# Side-chain swaps in a minibinder against dihydroorotase

The target is dihydroorotase from Flavobacteriaceae.

Target sequence: MRNLLIIPIMLLLAFQVEAQNQTEPVRVGDVLVINQTKNQAFKSLDLPKANFIIKKGGIANYKSLNGKRVEVTAVETNDAGETTVKLQREDGSKFFRTHTTISANIDEALENGELIL

Starting binder: SEEEVYEAIVEFLKAAIKQLKKKLKKHKRLLRIFKKQAKAQGEPSEKLRKVMKRLIALIIITTILIIASIAVIKFLKKNKKEVKEFILFLLNN

All structures and binding outcomes here are computed predictions, not measurements.

## 1. F12Y/S45V/L58T

In the starting binder, F12 rests on target L13 and Q16, S45 grazes target L117, and L58 lies against target Q22, E24 and P25. The mutant is inferior by the score, so the start remains the running best. Y12 shifts to target V17 and Q20, while T58 keeps little contact. Lost hydrophobic packing at either position could be responsible.

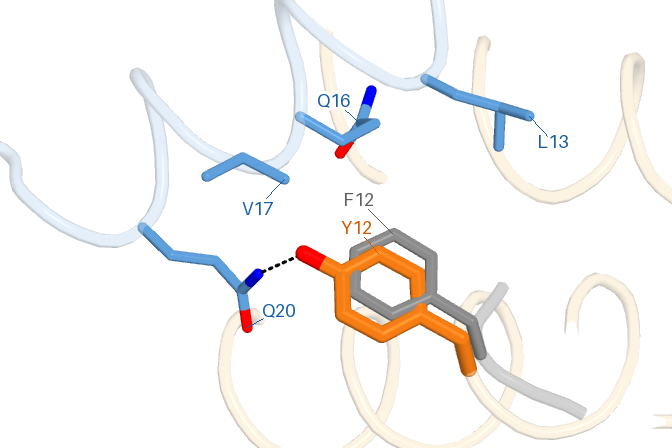
F12Y near target L13, Q16, V17 and Q20, with the old side chain gray, the new one orange and target residues blue. In every panel, a dashed line is a polar contact in that particular model; the discussion ignores those that don't recur across predictions.

## 2. I61R/F86D

On the binder's second helix, I61 has no steady partner and F86 touches target I6. The pair is predicted to improve binding and becomes the running best. R61 reaches target F15 and hydrogen-bonds to the backbone of A19 and Q22, while D86 bonds to the target backbone at L5 and I6. Either set of backbone bonds may help anchor the helix.

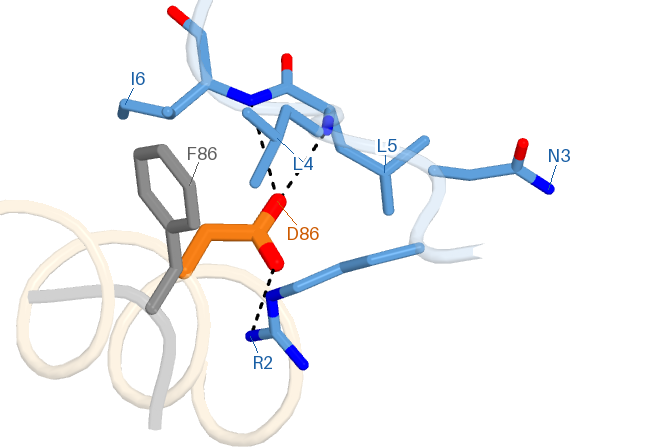
F86D beside target residues R2 through I6.

## 3. A16H/V51I

Binder A16 makes a backbone hydrogen bond with target Q20, and V51 contacts target P25 and L117. These swaps are predicted to impair binding. H16 bonds to target Q16 instead, I51 loses P25, and binder I9 and F12 shed contacts. The larger side chains may crowd a close fit.

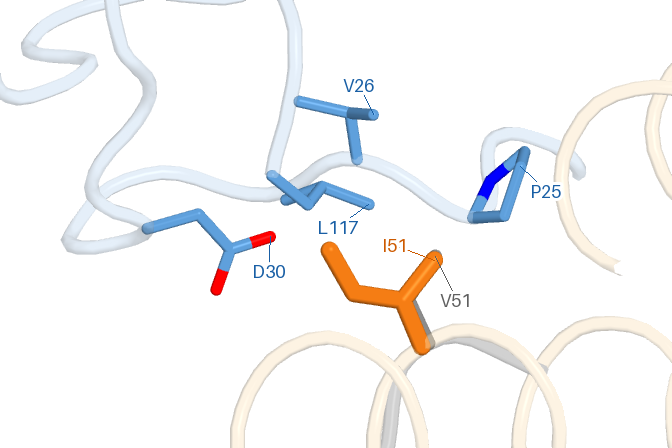
V51I with target P25, V26, D30 and L117.

## 4. R61L/V72Y

Binder R61 holds the target backbone, while V72 sits against target I9 and L12. The mutant is far inferior by the score. L61 has no lasting contact, Y72 moves to target P8, and the binder shifts position. Leucine cannot replace arginine's hydrogen bonds, and tyrosine may be too bulky here.

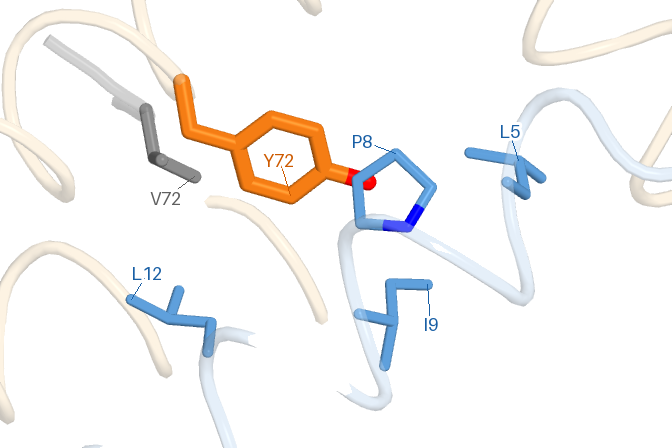
V72Y among target L5, P8, I9 and L12.

## 5. D86Q

Binder D86 bonds to the backbone of target L5 and I6. With glutamine, predicted binding is about the same, and D86 stays. Q86 bonds to the backbone of target R2 and still touches I6, suggesting that a negative charge is not essential here.

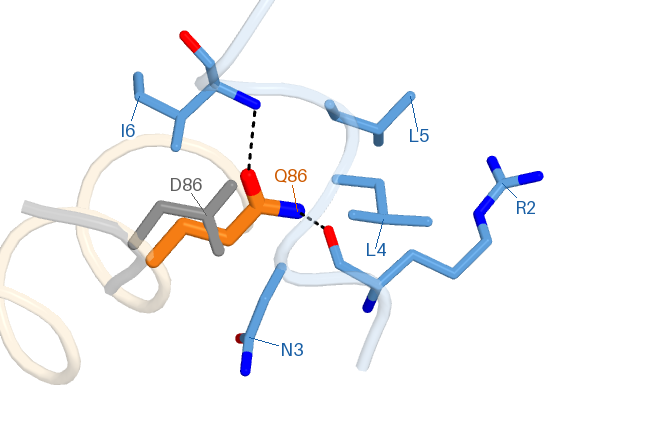
D86Q beside target residues R2 through I6.

## 6. K23H/S45Y/R54W

Binder K23 forms salt bridges with target E24 and D107, and S45 skims target L117. Binder R54 pairs with target D30 and bonds to the P25 backbone. The trio is predicted to impair binding greatly. H23 meets target Q20 and T23, Y45 has no steady partner, and W54 lies on target E24 and P25. The lost salt bridges are a plausible cause.

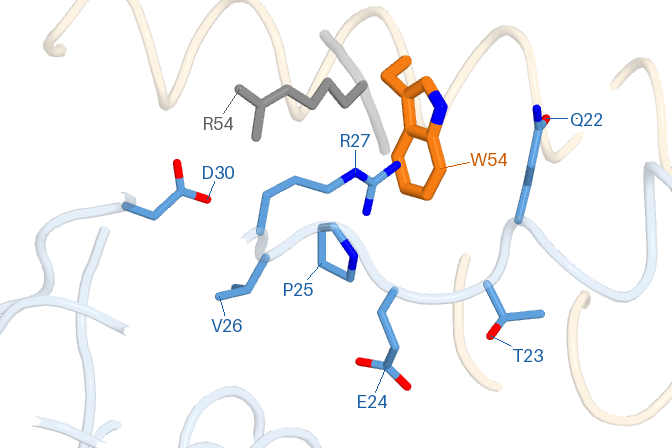
R54W with target E24, P25, R27 and D30.

## 7. Q19I/L76V

Binder Q19 brushes target Q20, and L76 touches target I9. The mutant is level by the score and is not kept. I19 makes no stable contact, while V76 still reaches I9, so little appears to be lost.

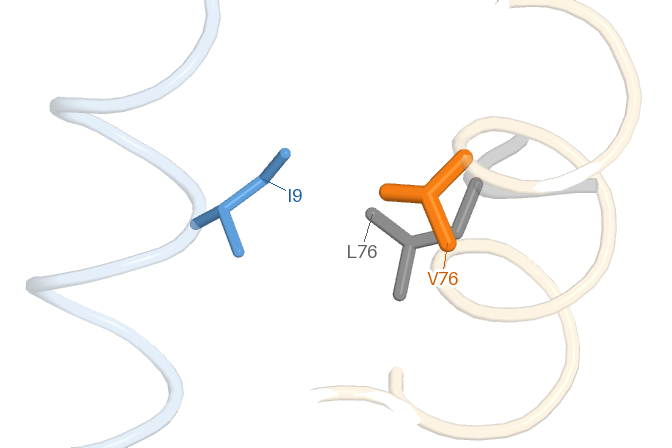
L76V next to target I9.

## 8. L55W/L58R

Both binder leucines contact target P25, with L58 also covering T23 and E24. By the score, this mutant is far inferior to the running best. W55 touches target E24 and P25, but R58 hardly engages, and binder K23 and H27 lose polar links to the same loop. That loop probably favors compact hydrophobic neighbors.

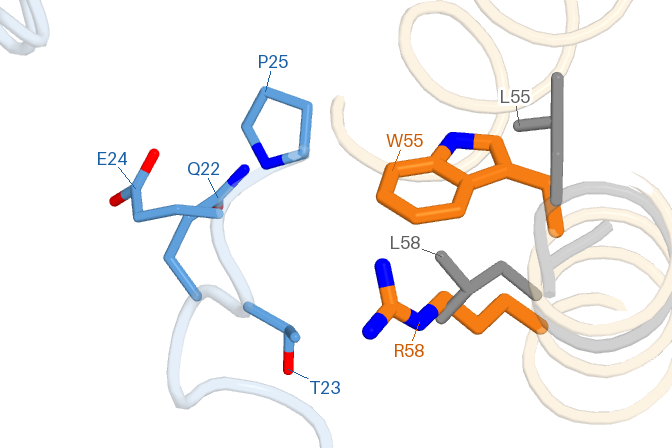
L55W and L58R along target Q22, T23, E24 and P25.

## 9. L20Y/Q37F/L90K

Binder L20 lightly contacts target Q16 and Q20, Q37 grazes target I116 and L117, and L90 rests on target I6. The combination is predicted to impair binding. Y20 settles against target Q16, but F37 and K90 make only glancing contacts. Trading leucine for a charge beside hydrophobic I6 may contribute.

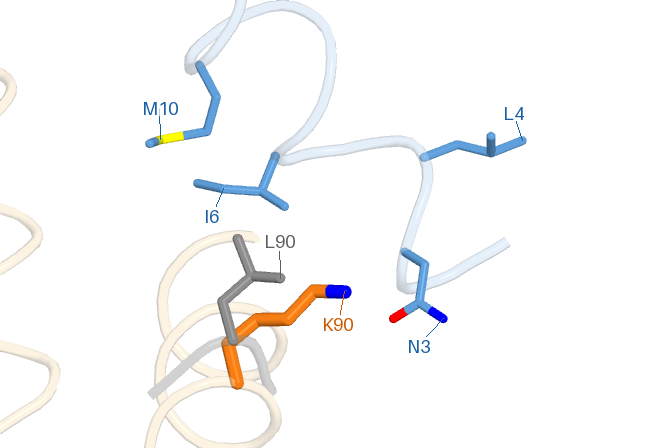
L90K near target N3, L4, I6 and M10.

## 10. R29Y/F75M/F89W

Binder R29 pairs with target E111, F75 covers target L5 and I9, and F89 meets target R2 and L4. Predicted binding hardly changes, and the running best stands. Y29 hydrogen-bonds to E111, M75 keeps I9, and W89 finds target N3. Gains and losses may cancel.

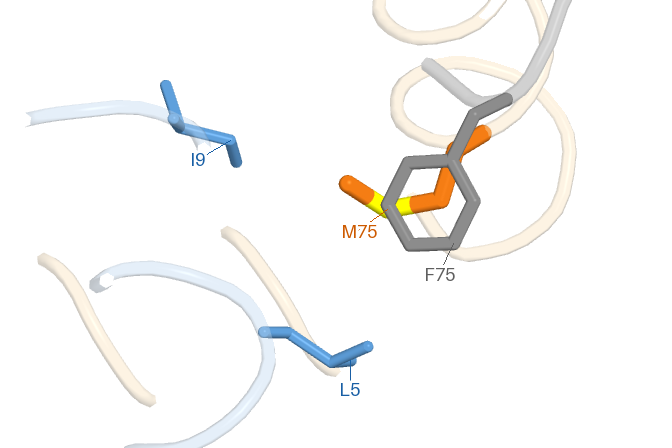
F75M beside target L5 and I9.

## 11. L20D

L20, on the binder's first helix, only brushes target Q16 and Q20. This single swap is superior by the score and joins the running best. D20 hydrogen-bonds to both glutamines, and binder K23 also gains a bond to target Q20. The target's amide groups likely favor a hydrogen-bond acceptor over a nonpolar side chain.

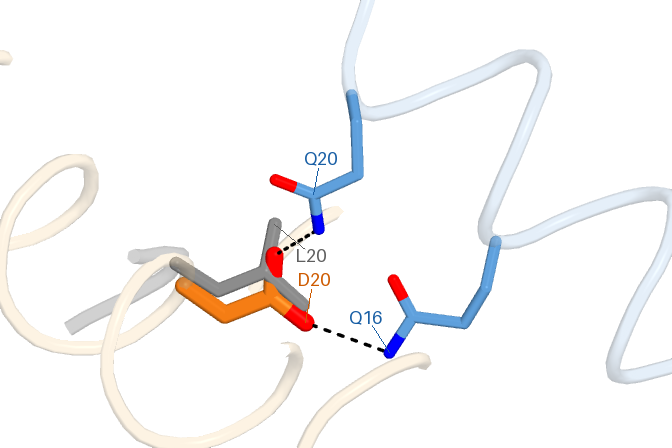
L20D with target Q16 and Q20.

## 12. K23N/K26R/K47N

Binder K23 contacts target Q20 and T23, K26 bridges to target E24 and D107, and K47 sits near the positively charged target R69. The mutant is predicted to improve binding and is carried forward. N23 and R26 keep the same partners, while N47 bonds to the backbone of target V31. Relief of charge repulsion may help, though no swap is tested alone.

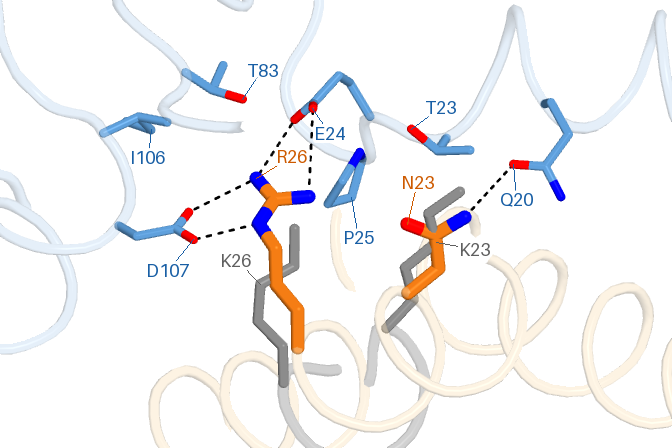
K26R and K23N near target Q20, T23, E24 and D107.

## 13. F12Y/Q37M

Binder F12 lies on target L13, Q16 and V17, and Q37 now bonds to the target backbone at L115 and L117. The score is essentially unchanged, so neither swap is kept. Y12 adds a bond to the V17 backbone, while M37 rests on target I116 and L117. Tyrosine's apparent tolerance here hints that the first mutant suffered from its other swaps.

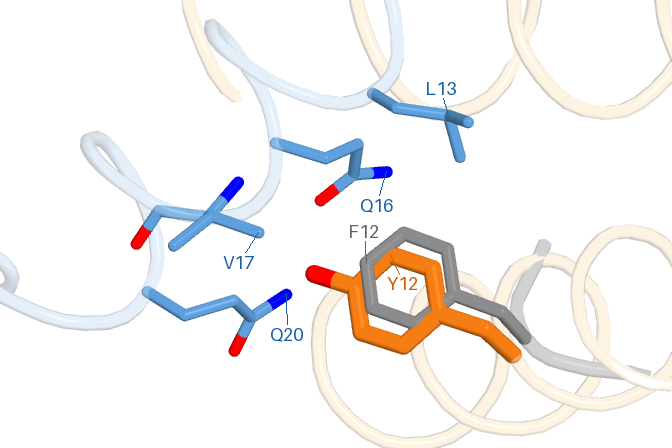
F12Y among target L13, Q16, V17 and Q20.

## 14. S45M/V72A

S45, in the binder's loop, now bonds to the backbone of target L117, and V72 touches target I9 and L12. The mutant roughly ties with the running best, which stays. M45 loses steady contact and A72 scarcely reaches its partners. The contacts do not explain why these losses cost so little.

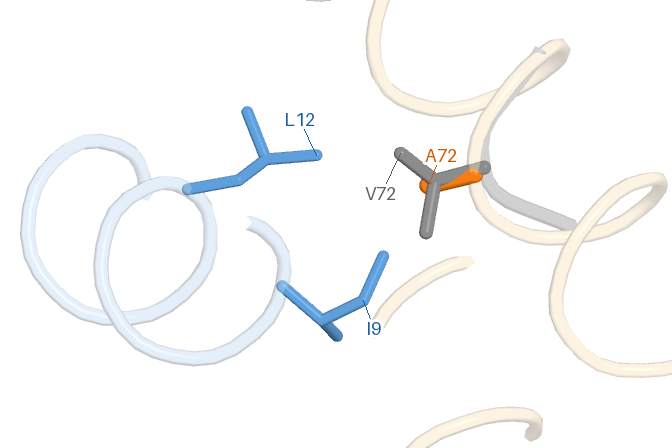
V72A next to target I9 and L12.

## 15. L30N/Q41Y/R54Y

Binder L30 touches target P25, Q41 bonds to the target's L117 backbone, and R54 links to target D30 and the P25 backbone. The result is inferior by the score. N30 makes only faint contacts, Y41 leans on target I116, and Y54 on target P25 and R27. Aromatic packing seems a poor substitute for the polar links, although losing L30 may also matter.

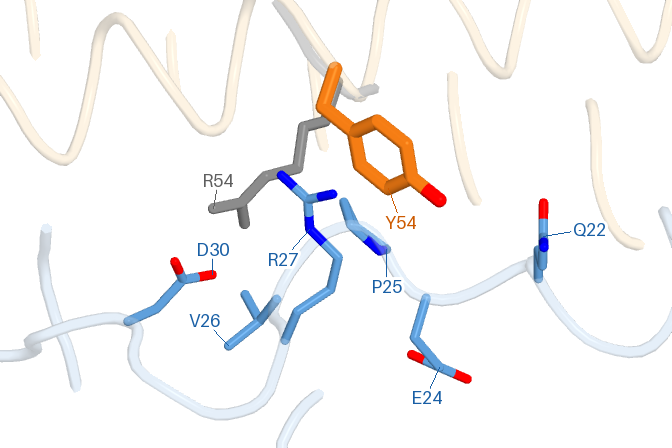
R54Y with target P25, R27 and D30.

## 16. I33M/L65F/L76I

Binder I33 contacts target L110 and E111, L65 meets target F15 and Q16, and L76 touches target I9. Together, the swaps are predicted to impair binding. All three positions keep their partners, and F65 adds target L12 and A19. However, binder Q37 loses its hold on the target's C-terminus, perhaps because added bulk alters the fit.

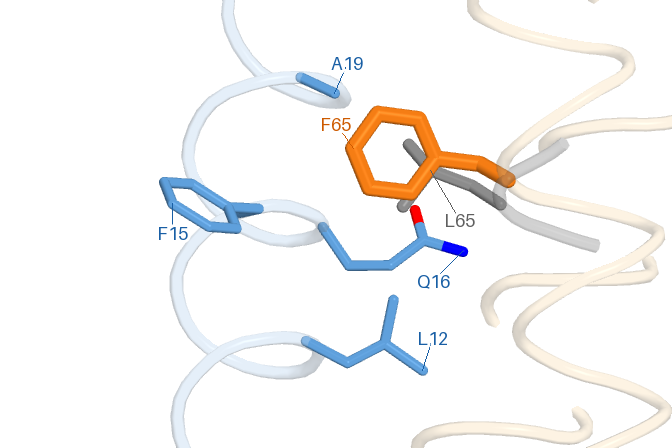
L65F among target L12, F15, Q16 and A19.

## 17. N23S/R29H/R61L

Binder N23 bonds to target Q20, R29 now just grazes target E111, and R61 grips the target backbone at A19 and Q22. This mutant is inferior by the score. H29 bonds to E111, but S23 loses Q20 and L61 retains only target F15. Both mutants containing R61L fare poorly, suggesting that arginine's backbone bonds matter.

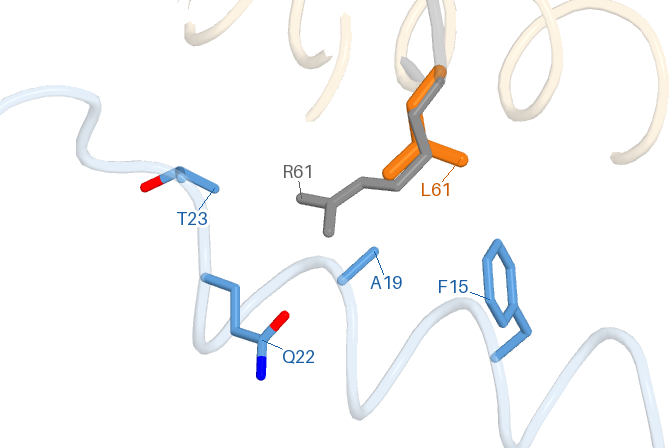
R61L near target F15, A19, Q22 and T23.

## 18. S69N

Binder S69 hydrogen-bonds to target Q16. Asparagine here is predicted to impair binding. N69 keeps the bond, but binder L65 loses its contact with Q16, so the space probably suits the smaller serine.

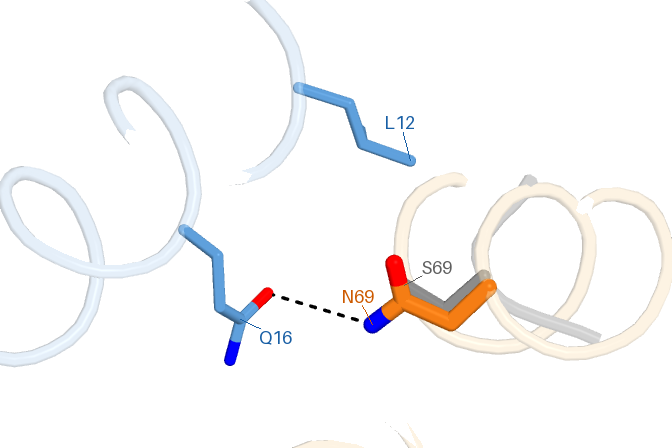
S69N beside target L12 and Q16.

## 19. R29K

Binder R29 makes only slight contact with target E111. The swap is neutral by the score and is not adopted. K29 forms a salt bridge with E111, which apparently adds little.

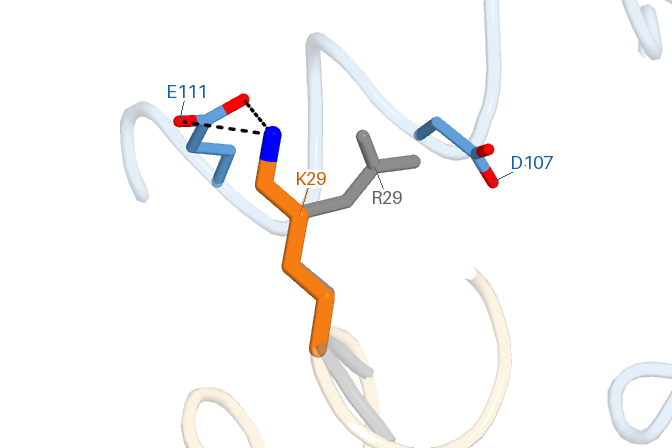
R29K with target D107 and E111.

## What the predictions favor

The overall best is mutant 12, which carries L20D/K23N/K26R/K47N/I61R/F86D and is far superior to the start by the score.

Final binder: SEEEVYEAIVEFLKAAIKQDKKNLKRHKRLLRIFKKQAKAQGEPSENLRKVMKRLIALIIRTTILIIASIAVIKFLKKNKKEVKEDILFLLNN

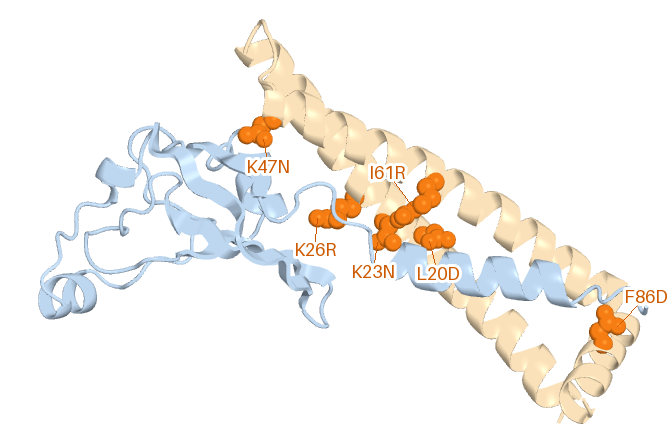
The final complex, with the target pale blue, the binder pale orange and side chains that differ from the start as orange spheres.

The predictions favor hydrogen-bonding partners for the target's glutamines and exposed backbone. The clearest case is aspartate at binder position 20, facing target Q16 and Q20. Grouped swaps also support arginine at 61, a polar residue at 86 (aspartate or glutamine), and the binder's N23, R26 and N47 as a set. Binder R54 appears worth keeping opposite target D30, as does the small S69 beside target Q16.

Hydrophobic contacts carry much of the remaining modeled interface. Binder L30, V51, L55 and L58 surround target P25, while binder F12, L65, V72, L76 and L90 follow the target's N-terminal helix. Positions 72 and 76 seem to tolerate smaller nonpolar residues.

The predictions argue against aromatics at binder position 54, leucine at 61, replacing the leucines around target P25, and added bulk at 16, 65, 69 or 72. Of these cautions, only the one at 69 rests on a swap tested alone.